# Designing a minibinder against an Imm50 family immunity protein

The target was an Imm50 family immunity protein from Streptomyces, possibly a single domain of the full protein. The site consisted of exposed β-strand edges and their adjoining loops, and the binder was a 75-residue miniprotein.

Target sequence: MTRCTGGEQRNDRLGWDEYLANPEQLNACYDHVPELSGVRLRSVNVNWRGPQITLRIDLPRFPDHVSEEWRAEQVDTFQCHITFLAAEDIALTDWRPPATVDIALVPKELRRVRVSVSGPGVDLRFSCSDSLLVGHVSAFKIAPDGADNGRHLFARRIDARLYSELPATHERRFYAE

Starting binder: MPRGVRVRVFDGDEELDDEEISSSEETEYDLSLESDDPDRIVVTITILKGGERFVLEIPLLDPDADYSVEIEFED

In the starting model, binder strand 6 paired with the target backbone from Arg42 to Trp48, while strand 3 lay against the target's Leu92 and Trp95. All structures and outcomes here came from computation, with nothing measured experimentally. Each candidate was compared with the parent, the best design up to that point. Mutations always refer to the binder.

## Strand 6 beside target Asn45 and Asn47

F10H+S68A ranked lower than the starting design. Binder Phe10 had rested on target His170, while Ser68 had hydrogen-bonded to target Asn45 and touched Asn47. Alanine lacks the hydroxyl for such a bond, but the candidate could not be placed reliably, and either mutation might have been responsible.

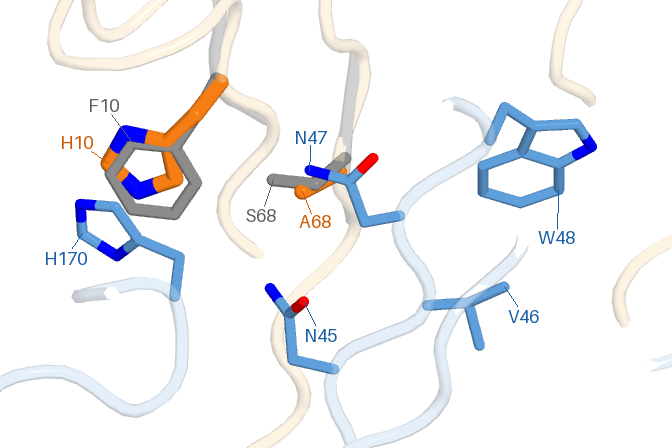
F10H+S68A overlaid on the parent's pose near target Asn45, Asn47 and His170, with old side chains gray, new ones orange and target residues blue. Throughout, dashed lines are the polar contacts of just the one model drawn; some don't hold up in repeat predictions, and the text doesn't count them.

S68F alone also underperformed in silico, again without a dependable pose. A small polar side chain probably suited the space beside the target's two asparagines better than a bulky ring that could not replace its hydrogen bond.

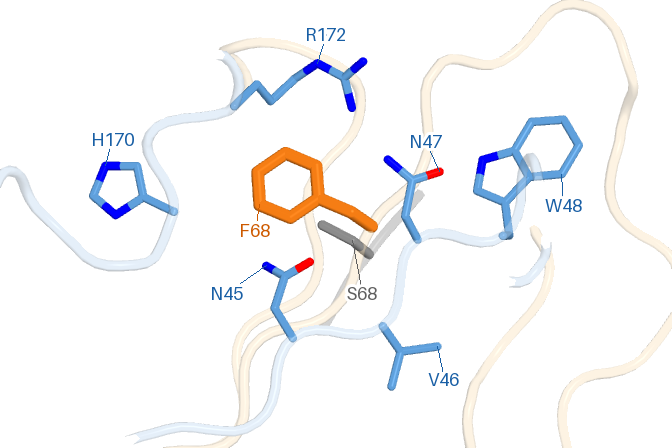
S68F beside target Asn45, Asn47 and Arg172.

For E70Q+E72M, the predicted effect was negative. Binder Glu70 had hydrogen-bonded to target Thr169, and Glu72 had lain against target Ser43 while forming a salt bridge with Arg56. Methionine cannot make that bridge, a plausible cost, although the uncertain pose left the new contacts unknown.

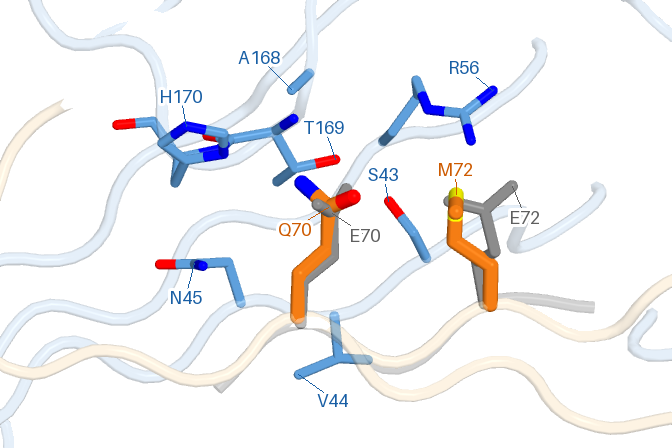
E70Q+E72M on the parent's pose, with target Ser43, Arg56 and Thr169.

## The binder loops and strand 6

R3K+E28R outperformed the starting design in silico and became the parent. Binder position 3 only grazed target Pro97 before and after. Glu28 had packed against target Arg96, and Arg28 kept that contact while adding a salt bridge to Asp94, which may have outweighed the repulsion between the arginines. Binder Tyr29 also gained contact with target Trp95, while Ser35 left Trp48. Neither mutation was tested alone.

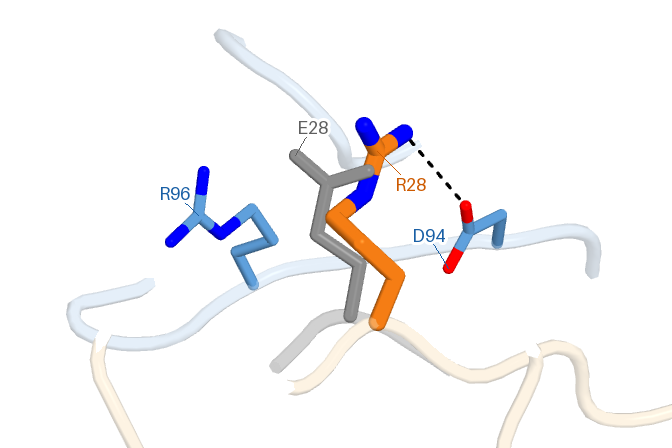
E28R near target Asp94 and Arg96, with the old binder overlaid on the new pose.

S68K+I71W+F73V ranked below this parent. Binder Ser68 had touched target Asn47, Ile71 had packed on Trp95, and Phe73 had lain against Leu41, Trp95 and Ala99. Enlarging one hydrophobic side chain while shrinking its neighbour may have spoiled the fit, but no reliable pose emerged to show it.

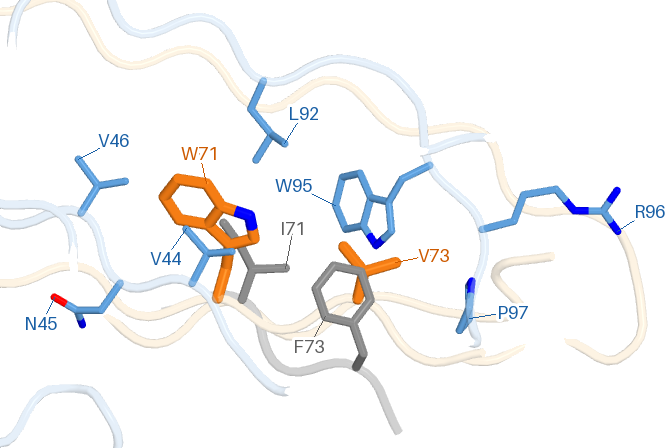
I71W+F73V on the parent's pose, near target Val44, Leu92 and Trp95.

V69Y had a strongly negative predicted effect and left the binder without a credible placement. Binder Val69 had paired with target Val46 through the backbone. Tyrosine has the same backbone groups, so the likely problem was its side chain, which is much bulkier and lacks the β-branching that suits a strand.

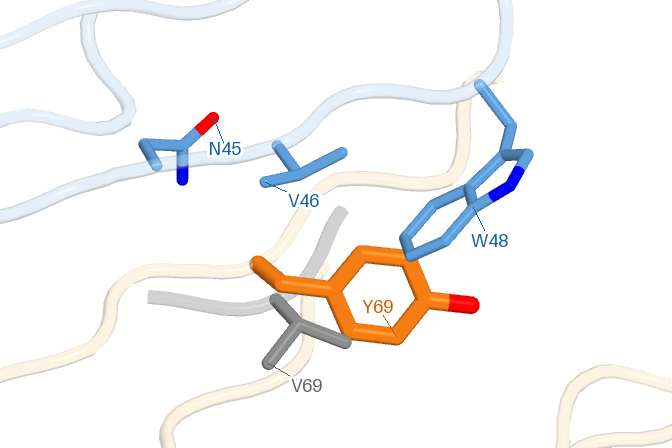
V69Y on the parent's pose, beside target Asn45, Val46 and Trp48.

E52K ranked higher and was carried forward. Neither residue at this position in binder strand 5 touched the target consistently. Elsewhere, binder Met1 and Pro2 settled against target Pro98 and Pro97, Tyr29 moved from target Trp95 to Arg96, and Arg28 withdrew from Arg96. The contacts did not explain how the charge reversal helped.

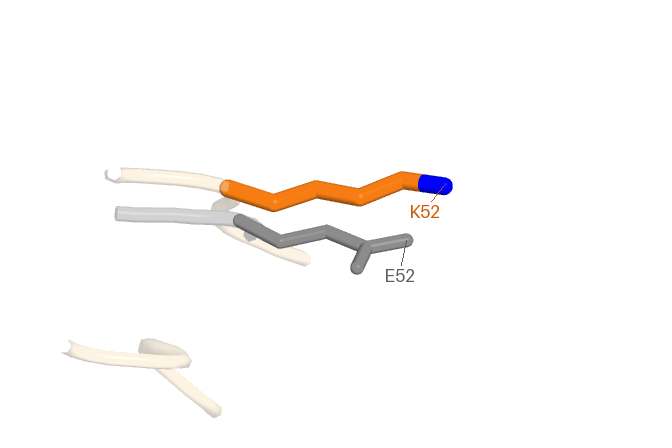
E52K, with no target residue near enough to be drawn.

A65S+E70N underperformed the new parent by a wide margin in silico. Binder Ala65 had only brushed target Arg49, whereas Ser65 made a backbone hydrogen bond to it. Asn70 preserved the hydrogen bond that Glu70 now made to target Asn45 and removed a like charge near Glu171. These local changes looked harmless. Binder Leu33 also gained contact with target Trp48, but Met1, Pro2 and Tyr29 lost their packing along target residues 96–98, and the size of the drop had no clear explanation.

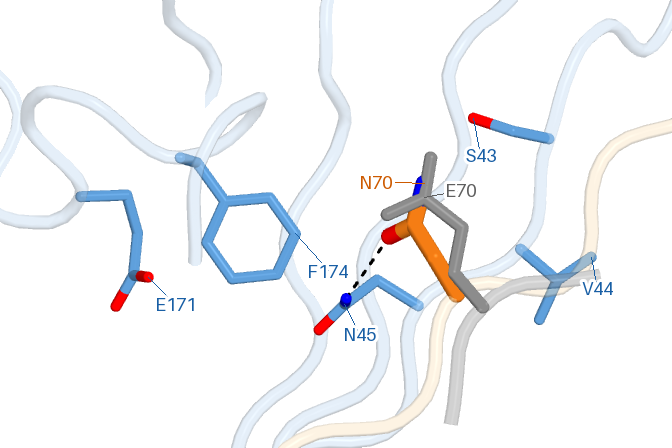
E70N with target Ser43, Asn45 and Glu171.

## Strand 3 between target Trp48 and Trp95

Y29L+L33E+I41L ranked far higher and became the parent. Binder Tyr29 had leaned on target Arg96, whereas Leu29 packed on Leu92 and Trp95 and paired with the backbone of Asp94. Binder Leu33 had paired with target Leu92, but Glu33 instead lay against Ile90, hydrogen-bonding to its backbone and to Trp48. Position 41 remained marginal.

Binder Leu31 took over the backbone pairing with target Leu92 and moved from Trp95 to Trp48, where binder Val43 also arrived as Leu60 departed. Strand 3 thus appeared to have shifted register, placing leucines on hydrophobic surface and glutamate beside hydrogen-bond donors. The gain could be credited only to the combination.

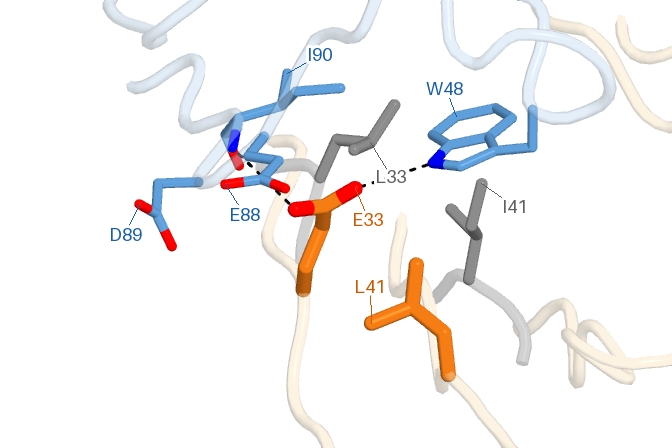
L33E+I41L near target Trp48 and Ile90, with the old binder overlaid on the new pose.

With G12A+L31N, the predicted effect was strongly negative and no trustworthy pose remained. Binder Gly12 had scarcely reached target Arg172, while Leu31 had packed against Trp48 and Leu92. A polar amide would suit that hydrophobic surface poorly, though losing a flexible loop glycine could also have mattered.

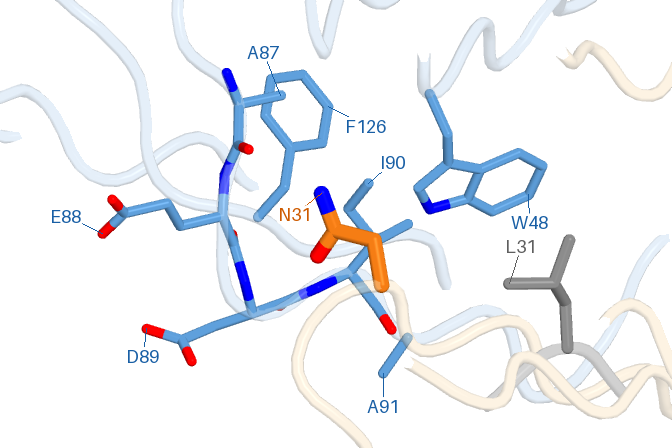
L31N on the parent's pose, near target Trp48, Ile90 and Ala91.

## The patch around target Trp95 and the flanking polar contacts

I71L+F73V ranked lower than the parent. Binder Leu71 reproduced the contacts of Ile71 with target Val44 and Trp95. Phe73, however, had reached target Leu41, Trp95, Arg96, Pro97, Ala99 and Val122, whereas Val73 packed only on Arg42 and Trp95. The backbone pairing survived, so incomplete filling of this pocket was the likelier cause.

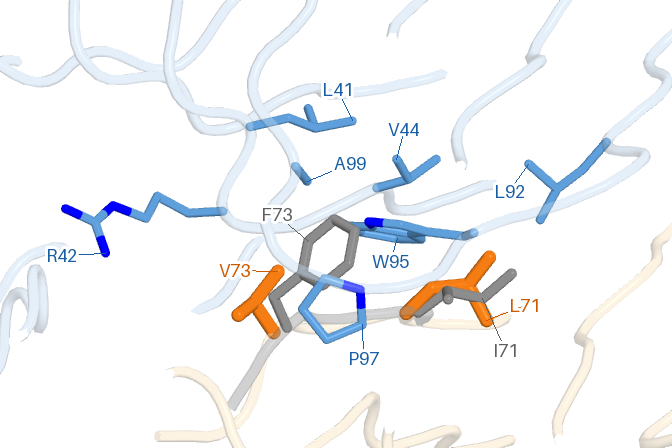
I71L+F73V among target Leu41, Val44, Trp95, Pro97 and Ala99.

V5S+E33L+D75N underperformed heavily in silico, and the pose shifted. Binder Ser5 largely lost the packing of Val5 on target Trp95. Leu33 could not make the glutamate's hydrogen bonds to target Trp48 and Ile90, and neutral Asn75 gave up the salt bridges of Asp75 with target Arg40 and Arg42. Binder Leu31 also lost contact with target Trp48. With separate regions disturbed together, no single cause could be assigned.

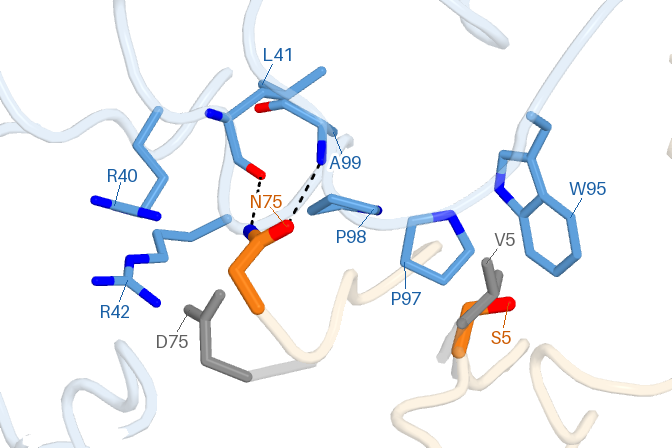
V5S+D75N near target Arg40, Arg42 and Trp95, with the old binder overlaid on the new pose.

The predicted effect of D66M+F73A was negative. Binder Asp66 had formed salt bridges with target Arg49 and Arg172, while Met66 made only glancing contact with Arg49. Ala73 retained the backbone bond to target Arg42 but vacated the pocket, and binder Leu29 and Ile71 lost packing on target Trp95 and Val44, respectively. Both lost charge pairing and lost hydrophobic contact could have contributed.

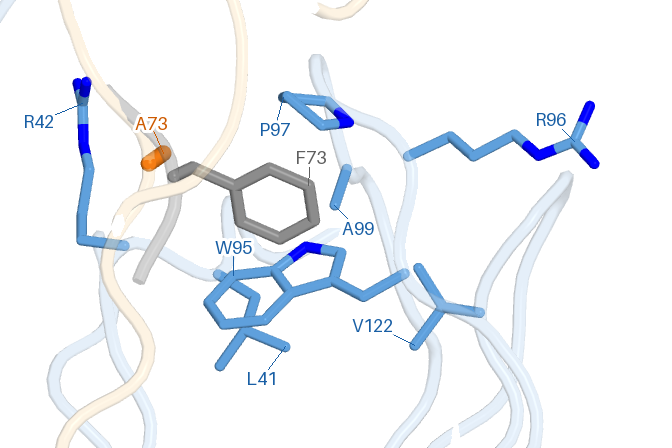
F73A facing target Leu41, Trp95, Pro97, Ala99 and Val122.

P2R+E33Y+P63K ranked far below the parent. Binder Pro2 had rested on target Pro97, but Arg2 found no lasting partner. Tyr33 packed on target Trp48 and still hydrogen-bonded to it, yet lost the glutamate's contacts with Ile90. Lys63 gained a backbone hydrogen bond to target Arg49, which Pro63 had merely skimmed. The lost contacts, or the removal of rigid prolines, may have outweighed these gains.

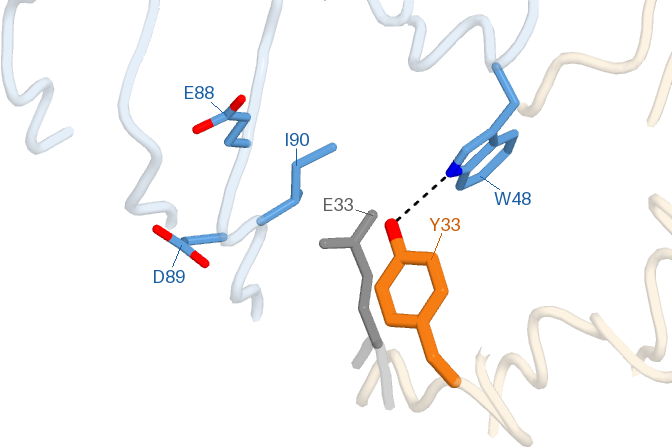
E33Y beside target Trp48, Asp89 and Ile90.

T27E+E70D+F73I underperformed in silico. Binder position 27 stayed at the fringe of target Arg96, and Asp70 kept the glutamate's hydrogen bond to target Asn45. Ile73 packed on target Arg42, Trp95 and Ala99 but missed Leu41, Arg96, Pro97 and Val122, and binder Asp75 lost its bridge to target Arg40. Like valine and alanine, isoleucine seemed too small to replace the ring.

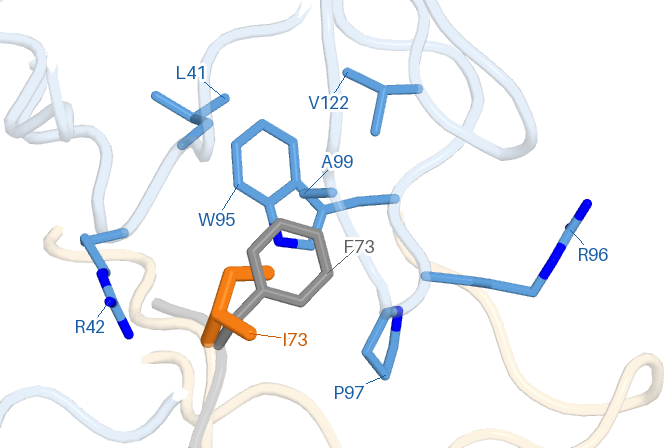
F73I with target Leu41, Arg42, Trp95 and Ala99.

L29K+E33S had a large negative predicted effect. Binder Lys29 still packed on target Trp95 and made a backbone hydrogen bond there, but lost the leucine's contact with Leu92 and its pairing with Asp94. Ser33 lost the glutamate's hydrogen bonds to target Trp48 and Ile90, probably for lack of reach. Binder Leu31 also stopped packing on target Leu92, suggesting that strand 3 had loosened.

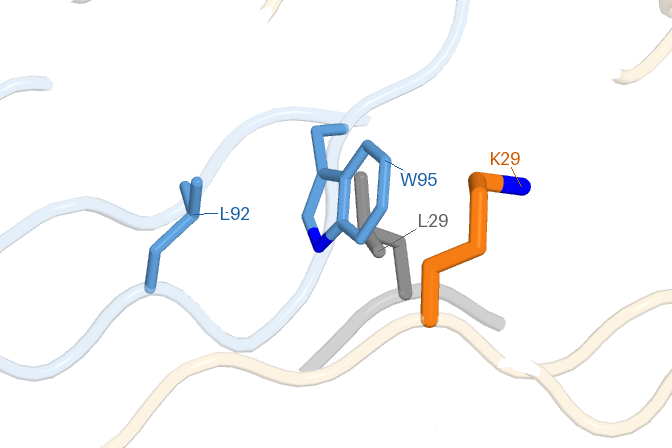
L29K beside target Leu92 and Trp95.

## The interface as a whole

The best design carried R3K+E28R+Y29L+L33E+I41L+E52K. It ranked far higher than the starting design, and its interface was predicted with confidence.

Final binder: MPKGVRVRVFDGDEELDDEEISSSEETRLDLSEESDDPDRLVVTITILKGGKRFVLEIPLLDPDADYSVEIEFED

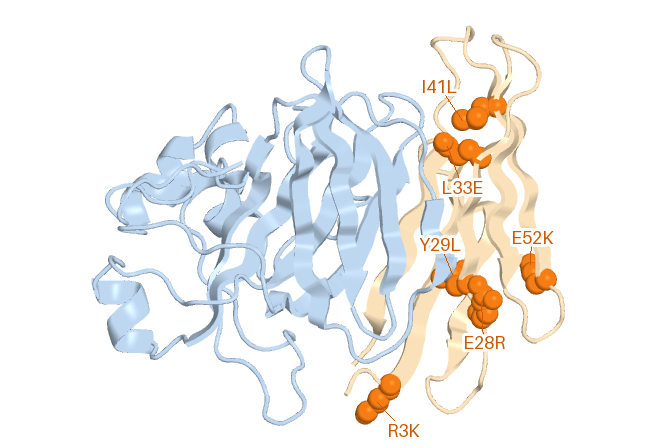
The final complex, with the target pale blue, the binder pale orange and side chains that differ from the start as orange spheres.

The predictions favored a binder that paired with both target edges, using strand 6 along Arg42 to Trp48 and strand 3 along Leu92 to Asp94. Hydrophobic side chains carried the core: binder Leu29 and Leu31 on target Leu92, Val5 and Ile71 on Trp95, a compact Val69 beside Trp48, and an aromatic Phe73 in the pocket between Leu41 and Pro97. Around that core, the preferred design had a small polar Ser68, a long acceptor in Glu33 reaching target Trp48 and Ile90, and acidic residues at binder positions 66, 72 and 75 facing target arginines.

Most of these preferences were inferred from combined mutations, and only the penalties for aromatic residues at binder positions 68 and 69 were isolated. Beyond avoiding bulk there, the predictions argued against shrinking Phe73, putting polar or charged residues at 29 and 31, replacing Glu33, or neutralizing the acids that met the target's arginines.